# Designing a helical minibinder against a PemK/MazF family toxin

This site on a bacterial type II toxin-antitoxin system PemK/MazF family toxin posed a familiar chemical problem: greasy side chains lay interspersed with polar groups. Covering the former sheds water favorably, but burying the latter is costly unless they find new hydrogen-bond partners.

Target sequence: MIRGKIVLVPFPFDDFSGTKVRPAICLTNEIGFYNHIVIAFISSQVPDIFDQSDFILEKTDKDFATTGLTVRSVIKLHRLVTIPKNLIKRQLGTLPSKWQMAIDKNLKVLFNLK

Starting binder: QSLSEQIYKAQRKLEKKLARKLIKENGFDVKNMSKKEIKKLKKFLAKNGLIGFIIEEIEELLKELAQ

Computed backbone of the complex, before any changes:
Amino acid sequence: MIRGKIVLVPFPFDDFSGTKVRPAICLTNEIGFYNHIVIAFISSQVPDIFDQSDFILEKTDKDFATTGLTVRSVIKLHRLVTIPKNLIKRQLGTLPSKWQMAIDKNLKVLFNLK
Amino acid sequence: QSLSEQIYKAQRKLEKKLARKLIKENGFDVKNMSKKEIKKLKKFLAKNGLIGFIIEEIEELLKELAQ
Repeated sequence: MIRGKIVLVPFPFDDFSGTKVRPAICLTNEIGFYNHIVIAFISSQVPDIFDQSDFILEKTDKDFATTGLTVRSVIKLHRLVTIPKNLIKRQLGTLPSKWQMAIDKNLKVLFNLK
Repeated sequence: QSLSEQIYKAQRKLEKKLARKLIKENGFDVKNMSKKEIKKLKKFLAKNGLIGFIIEEIEELLKELAQ
């Protein structure tokens, strides 16, 4: 199942001739006929002041290594994107279940879900 | 139903709203668009992160806006 996987996605989206990729977390499984996935991009530029839309991945956490990331990072939960699954270049790793559960709670608040 | 489905539906609604806003504000003439103009629109929307269902449903969206 793709939900909870950390993947590499081409960026920017309007030019696929380059080889540039960015890490992202898959927030959903594949949905619908076109196999769409909702993702959030991951950045190494961690802000000094956070809100509920910023989810910090601490490199010092014992479970960090499963992500395949190398530095302290932030998931930007206010900047979600729907992509086709076939855009994914490769999988880097997996977000630990404790962080997936915390992100789900934040998404429920942000989208006012049950 | 599932959390994945709920997130997808919520995100789809936001992206559709953004797509409508971008099309109207940037002067695309949604009536009588050529294939070349539709290609330009898809590329413009992709720059704004709209590369999933909006691209798949672009013709439906344009019909809706042309009414």

The structures and binding effects below may be plausible, but all were computed and none was measured. Each candidate carried mutations in the binder and was compared with the parent, the best design up to that point.

## 1. Lys42 to Arg

Predicted affinity improved with Lys42 to Arg. Neither side chain, in the binder's second helix, touched the target consistently, so any effect was probably indirect. Elsewhere, binder Ile7, Ile51 and Ile54 picked up target Leu107, Leu87 and Pro84, respectively, while contacts with target Thr28, Asn29 and Val38 lapsed. This candidate became the parent.

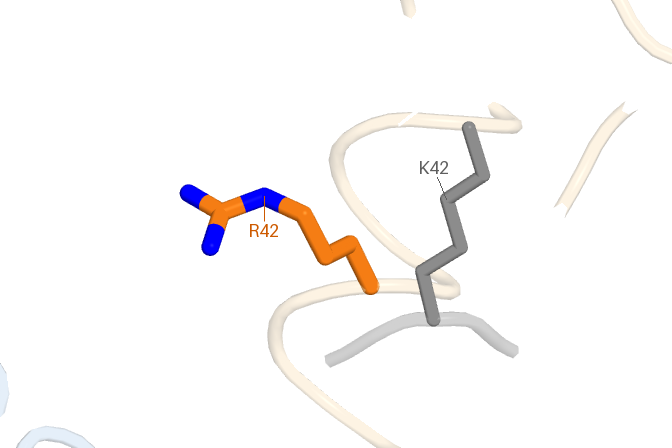
Lys42 to Arg, with the old side chain gray and the new one orange; target residues, blue in these close-ups, are too distant to appear. Only one of the repeated predictions is pictured each time, with dashes for its possible hydrogen bonds; some don't hold up in repeat predictions, and the text doesn't count them.

## 2. Leu3 to Arg, Tyr8 to Thr, Ala10 to Trp, Glu15 to Ser

Applied together, these mutations were predicted to be severely detrimental, and no reliable complex emerged. All lay in the first helix, where Leu3 had rested against target Asp104 and Lys108, Tyr8 had hydrogen-bonded to His36, Ala10 had touched Phe111, and Glu15 had bonded to Thr82. No single change could be blamed.

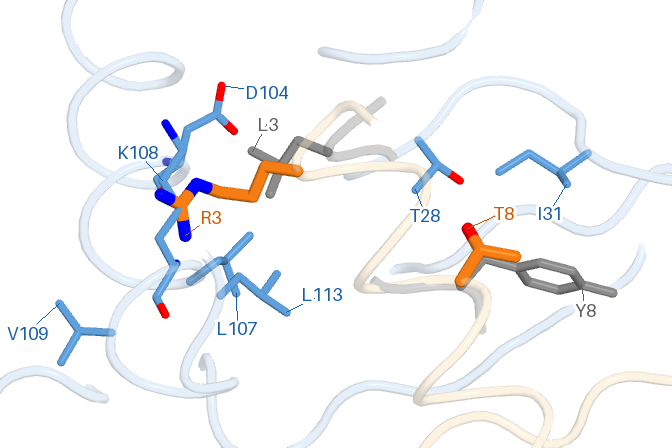
Tyr8 to Thr and Leu3 to Arg, laid onto the parent's pose near target Ile31, Asp104 and Lys108.

## 3. Glu15 to Gln

With Glu15 to Gln in place, modelled binding fell sharply. Glutamate had hydrogen-bonded to the backbone and side chain of target Thr82. Glutamine kept the backbone bond but lost the side-chain bond and a contact with target Val81. A carboxylate accepts hydrogen bonds at either oxygen, which probably suited this threonine better than a neutral amide did. The parent kept Glu15.

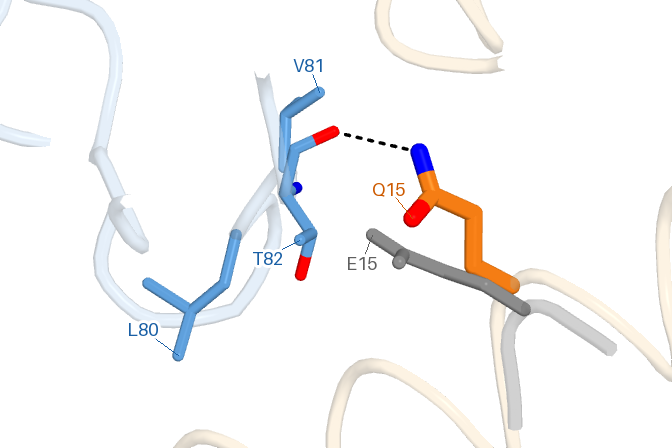
Glu15 to Gln beside target Leu80, Val81 and Thr82.

## 4. Glu5 to Asp, Gln6 to Asp, Tyr8 to Arg, Glu56 to Gln

Predicted affinity was badly compromised by this set, which left the binding geometry uncertain. Glu5 had only grazed target Ile31, while Gln6 had touched Leu113 and Glu56 had touched Tyr34. Arginine at position 8 would bring charge toward target Ile31 and Val38, a plausible liability that was not tested alone.

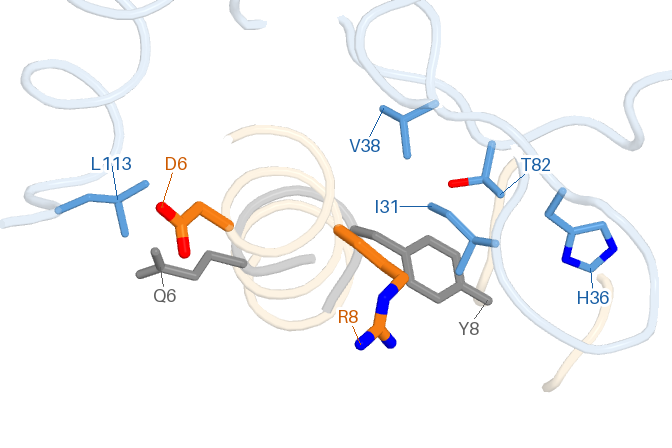
Tyr8 to Arg and Gln6 to Asp with target Ile31, His36, Val38 and Leu113.

## 5. Ile54 to Val

Applied to the parent, Ile54 to Val was predicted to be beneficial. The smaller side chain kept target Tyr34 but let go of Pro84. Binder Gly52 gained a backbone hydrogen bond to target His36 as binder Glu57 lost its bond there, and Tyr8 and Ile51 reached target Gly32 and Phe16. Trimming a methyl group may have let the binder's loop settle better. Val54 was carried forward.

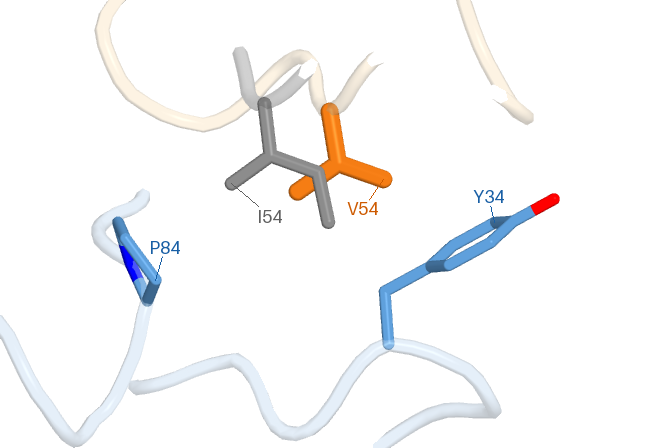
Ile54 to Val near target Tyr34 and Pro84.

## 6. Gln6 to Ile, Ile7 to Val, Gln11 to Glu, Leu14 to Phe

With these mutations in place, computed binding dropped steeply and no placement was trustworthy. Gln6, Ile7 and Leu14 had faced the target's hydrophobic Leu113, Leu107 and Phe111. Gln11 had hydrogen-bonded to the backbone of target Leu80. If it donated that bond, a glutamate carboxylate could not substitute, though the combination obscured the cause.

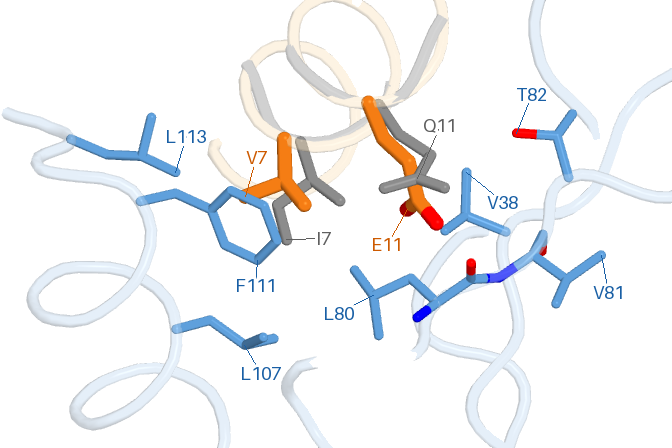
Gln11 to Glu and Ile7 to Val, laid onto the parent's pose near target Leu80 and Leu107.

## 7. Ser4 to Ala, Ile7 to Val, Ala10 to Ile, Glu15 to Leu

Predicted affinity suffered heavily from this combination, again without a dependable complex. The original residues had met target Thr28, Leu107, Phe111 and Thr82, respectively. Leucine cannot make Glu15's hydrogen bonds, so candidate 3 suggested one likely cause, but the other mutations may have contributed.

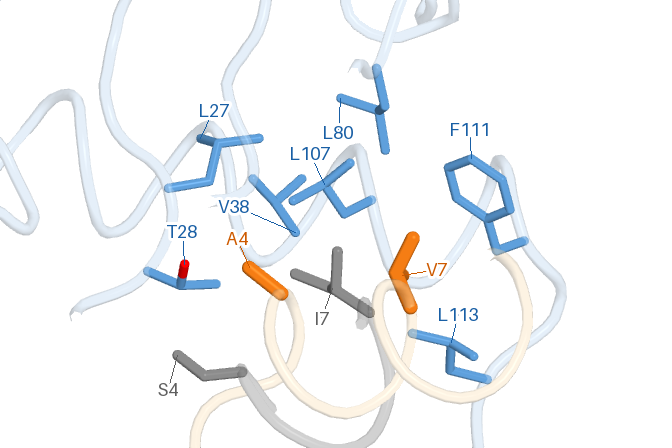
Ser4 to Ala and Ile7 to Val with target Thr28, Val38 and Leu107.

## 8. Tyr8 to Pro

Tyr8 to Pro was predicted to be highly detrimental, and the binder could not be placed with confidence. Tyrosine had spread across target Ile31, Gly32, His36, Val38 and Thr82, hydrogen-bonding to the histidine. Proline offered neither that surface nor a hydroxyl, and its missing backbone NH probably disturbed the helix too.

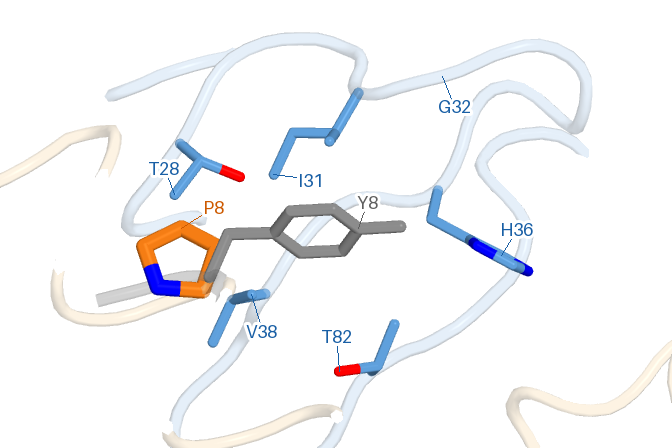
Tyr8 to Pro among target Ile31, Gly32, His36, Val38 and Thr82.

## 9. Ile51 to Met

With Ile51 to Met in place, modelled binding stayed about level. This loop residue kept target Phe13 and Ile83 while exchanging Phe16 and Leu87 for Phe41 and Val81. One set of greasy contacts apparently compensated for another, and the parent was retained.

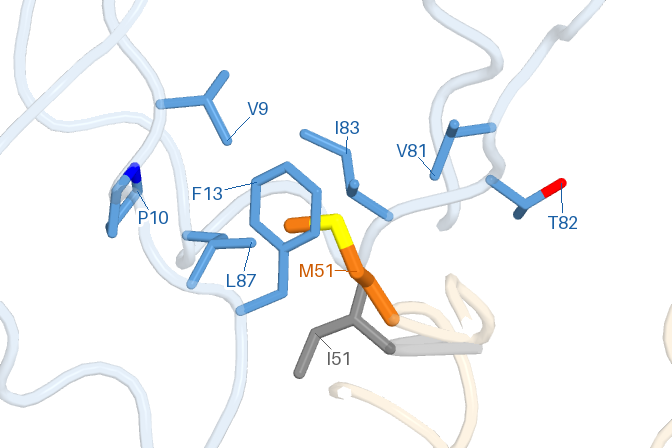
Ile51 to Met near target Phe13, Val81, Ile83 and Leu87.

## 10. Ile51 to Phe

Predicted affinity was compromised by Ile51 to Phe. The ring lost target Phe13 but added Pro12, Phe41 and Val81, while binder Tyr8 and Arg12 lost touch with target Gly32 and His36. A rigid ring may have nudged the binder aside where flexible methionine could adapt. Ile51 stayed.

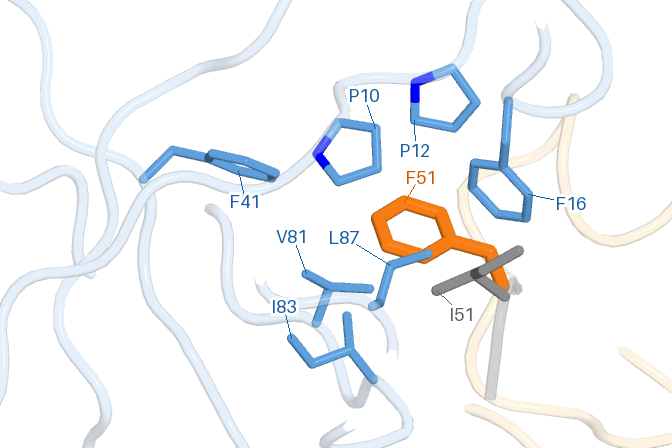
Ile51 to Phe among target Pro12, Phe16, Phe41, Val81 and Ile83.

## 11. Lys47 to Ile

Applied to the parent, Lys47 to Ile was predicted to be roughly neutral. This second-helix position went from brushing target Phe13 to resting against Asp14. A hydrocarbon has little to offer an aspartate, and such peripheral contacts seemed to matter little. The mutation was not kept.

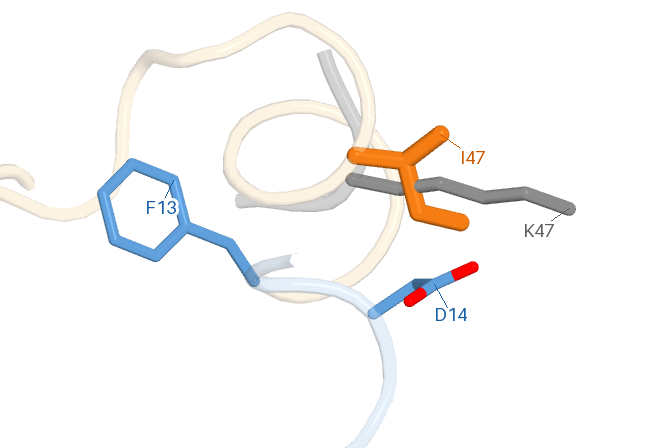
Lys47 to Ile beside target Phe13 and Asp14.

## 12. Gln11 to Ile, Arg12 to Leu, Gly52 to Asn, Glu56 to Leu

With this group in place, predicted binding plunged and no convincing arrangement remained. Isoleucine could not reproduce Gln11's hydrogen bond to target Leu80, and Arg12 had lain against target His36 and Thr82. Gly52 had bonded to those same residues through its backbone, so a side chain there might have crowded them. These effects, and that of replacing Glu56, could not be separated.

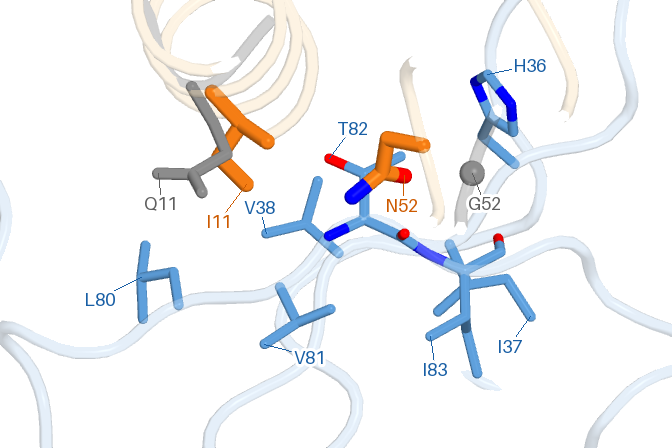
Gly52 to Asn and Gln11 to Ile, laid onto the parent's pose near target His36, Leu80 and Thr82.

## 13. Glu56 to Met

Predicted affinity was severely compromised by Glu56 to Met. In the third helix, methionine leaned on target Tyr34, which glutamate had merely skimmed. However, binder Tyr8, Arg12 and Glu15 lost packing against target Gly32, His36 and Thr82. These shifts hardly explained so large a drop; the missing negative charge may have mattered. Glu56 stayed.

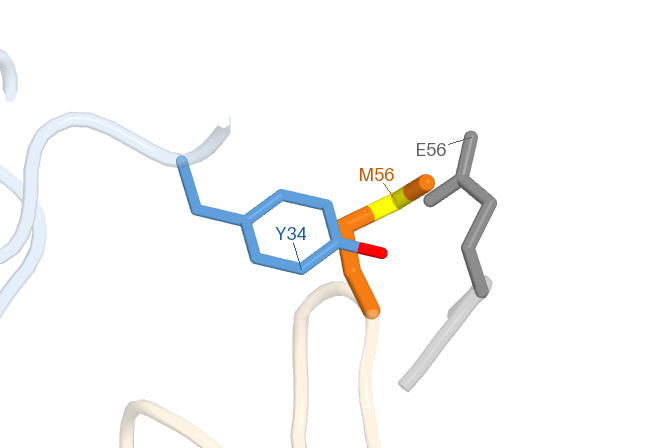
Glu56 to Met beside target Tyr34.

## 14. Tyr8 to Met

Tyr8 to Met was predicted to be detrimental to binding. Methionine kept target Ile31, His36 and Val38 and added Ile37, but lost Gly32, Thr82 and the hydrogen bond to His36. Hydrophobic bulk apparently did only part of tyrosine's job, and the parent stood.

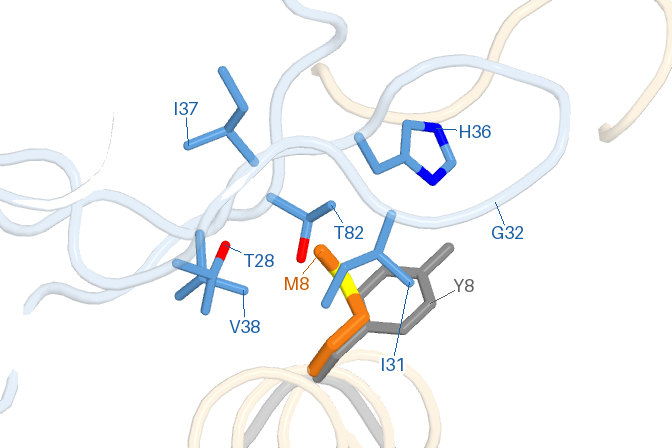
Tyr8 to Met among target Ile31, His36, Ile37 and Val38.

## 15. Glu56 to Tyr

With Glu56 to Tyr in place, computed binding fell. Tyrosine went beyond glutamate's light touch, contacting target Tyr34 and Pro84 and hydrogen-bonding to Asn86. Yet binder Tyr8 lost target Gly32, and Arg12 and Gly52 lost their links to His36. As with methionine, new contacts at the rim seemed to come at the center's expense. The mutation was discarded.

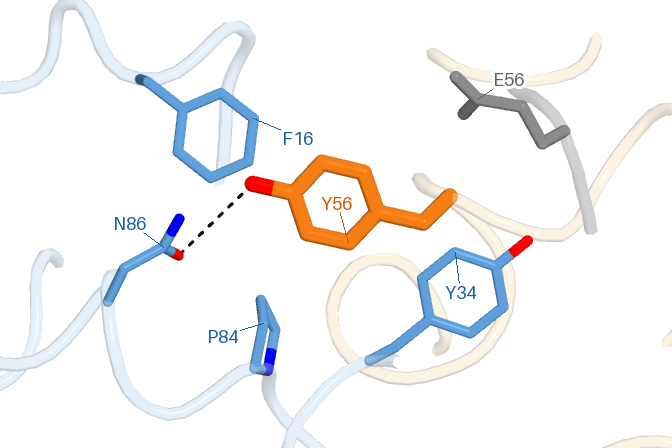
Glu56 to Tyr near target Tyr34, Pro84 and Asn86, with the parent laid onto the new pose.

## 16. Ala10 to Lys, Leu14 to Ile, Lys47 to Glu, Ile51 to Met

Predicted affinity improved with this combination. Where Ala10 had simply touched target Phe111, Lys10 hydrogen-bonded to its backbone and lay along Leu113. Binder Leu3 also reached Leu113, and Gln6 bonded to the backbone of target Lys114. Ile14 had no lasting contact, Glu47 grazed target Pro12, and Met51 sat among Pro12, Phe41, Val81 and Ile83.

Met51 alone had been neutral, so a firmer grip on the target's C-terminal tail was an attractive explanation, although no mutation could be credited individually. All four entered the new parent.

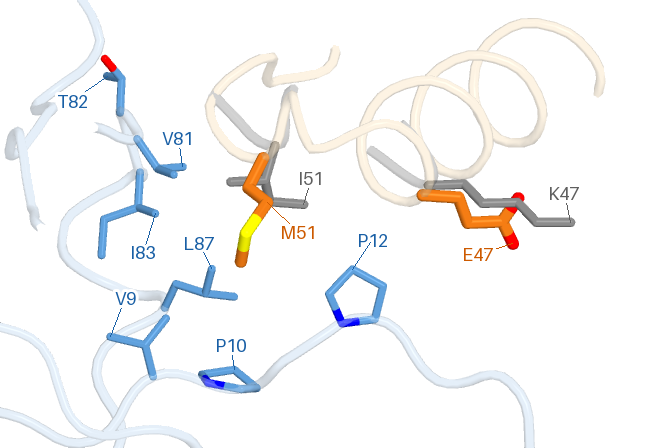
Ile51 to Met and Lys47 to Glu near target Pro12, Val81 and Ile83.

## 17. Tyr8 to Phe

Applied to this parent, Tyr8 to Phe was predicted to be detrimental. The ring kept target Ile31, His36 and Val38 and traded Gly32 for Thr82, but the hydrogen bond to His36 disappeared. Since only the hydroxyl had been removed, this supported a role for that bond, as methionine had suggested. Tyr8 was retained.

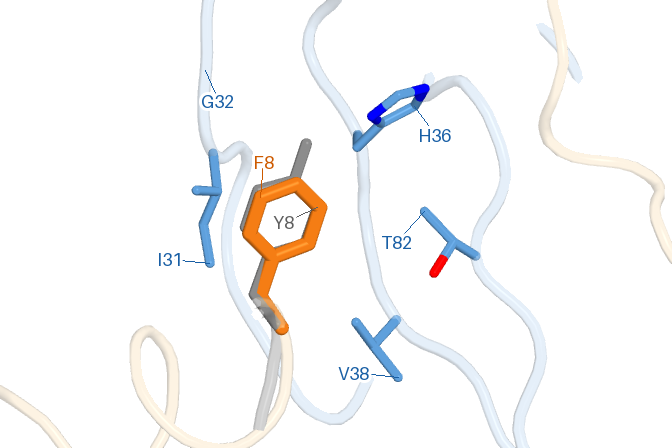
Tyr8 to Phe among target Ile31, Gly32, His36, Val38 and Thr82.

## 18. Ile7 to Ala

With Ile7 to Ala in place, modelled binding fell drastically and no credible complex formed. Isoleucine had bridged target Val38 and Leu107. A lone methyl group probably left that hydrophobic space unfilled, and the parent kept Ile7.

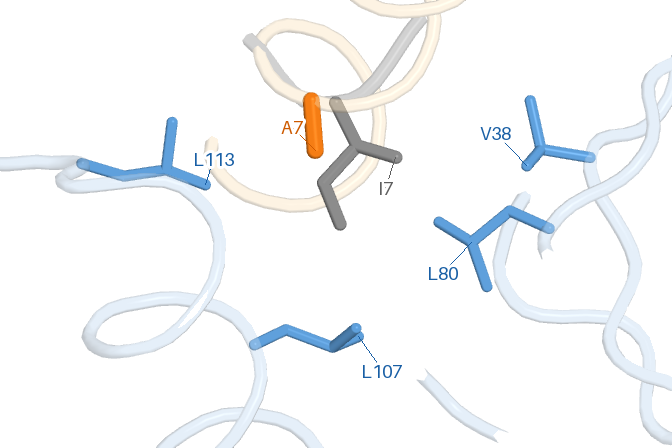
Ile7 to Ala, laid onto the parent's pose near target Val38, Leu80, Leu107 and Leu113.

## The resulting design

Candidate 16 was best overall, with a confidently modelled interface and far better predicted binding than the start. It carried Lys10, Ile14, Arg42, Glu47, Met51 and Val54.

Final binder: QSLSEQIYKKQRKIEKKLARKLIKENGFDVKNMSKKEIKKLRKFLAENGLMGFVIEEIEELLKELAQ

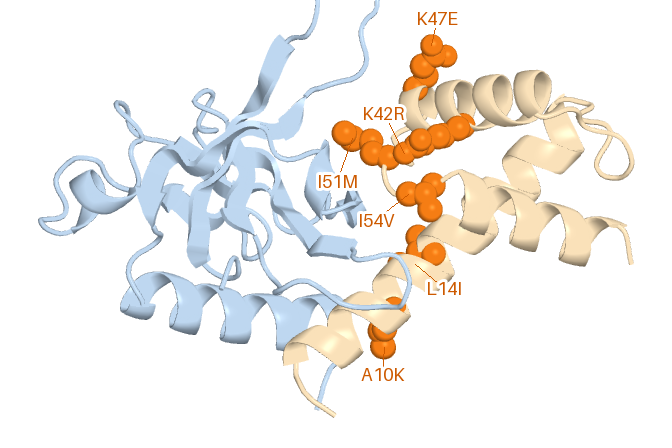
The final complex, with the target pale blue, the binder pale orange and side chains changed from the start as orange spheres.

## What this target wanted

The predictions favored a first helix with a substantial aliphatic side chain at position 7 against target Val38 and Leu107, tyrosine at 8 for its ring and hydrogen bond to target His36, and glutamate at 15 for target Thr82. The best model also used Lys10 and Gln6 on the target's tail, and Gln11 and Gly52 on the backbone of target Leu80 and Thr82, though none was tested alone.

In the binder's loop, the predictions favored isoleucine or methionine at 51 and the smaller valine at 54. Away from the center they preferred Arg42 and Glu56, for reasons the contacts left unclear. They argued against shrinking Ile7, removing Tyr8's hydroxyl, neutralizing Glu15, or adding contacts through Phe51, Met56 or Tyr56.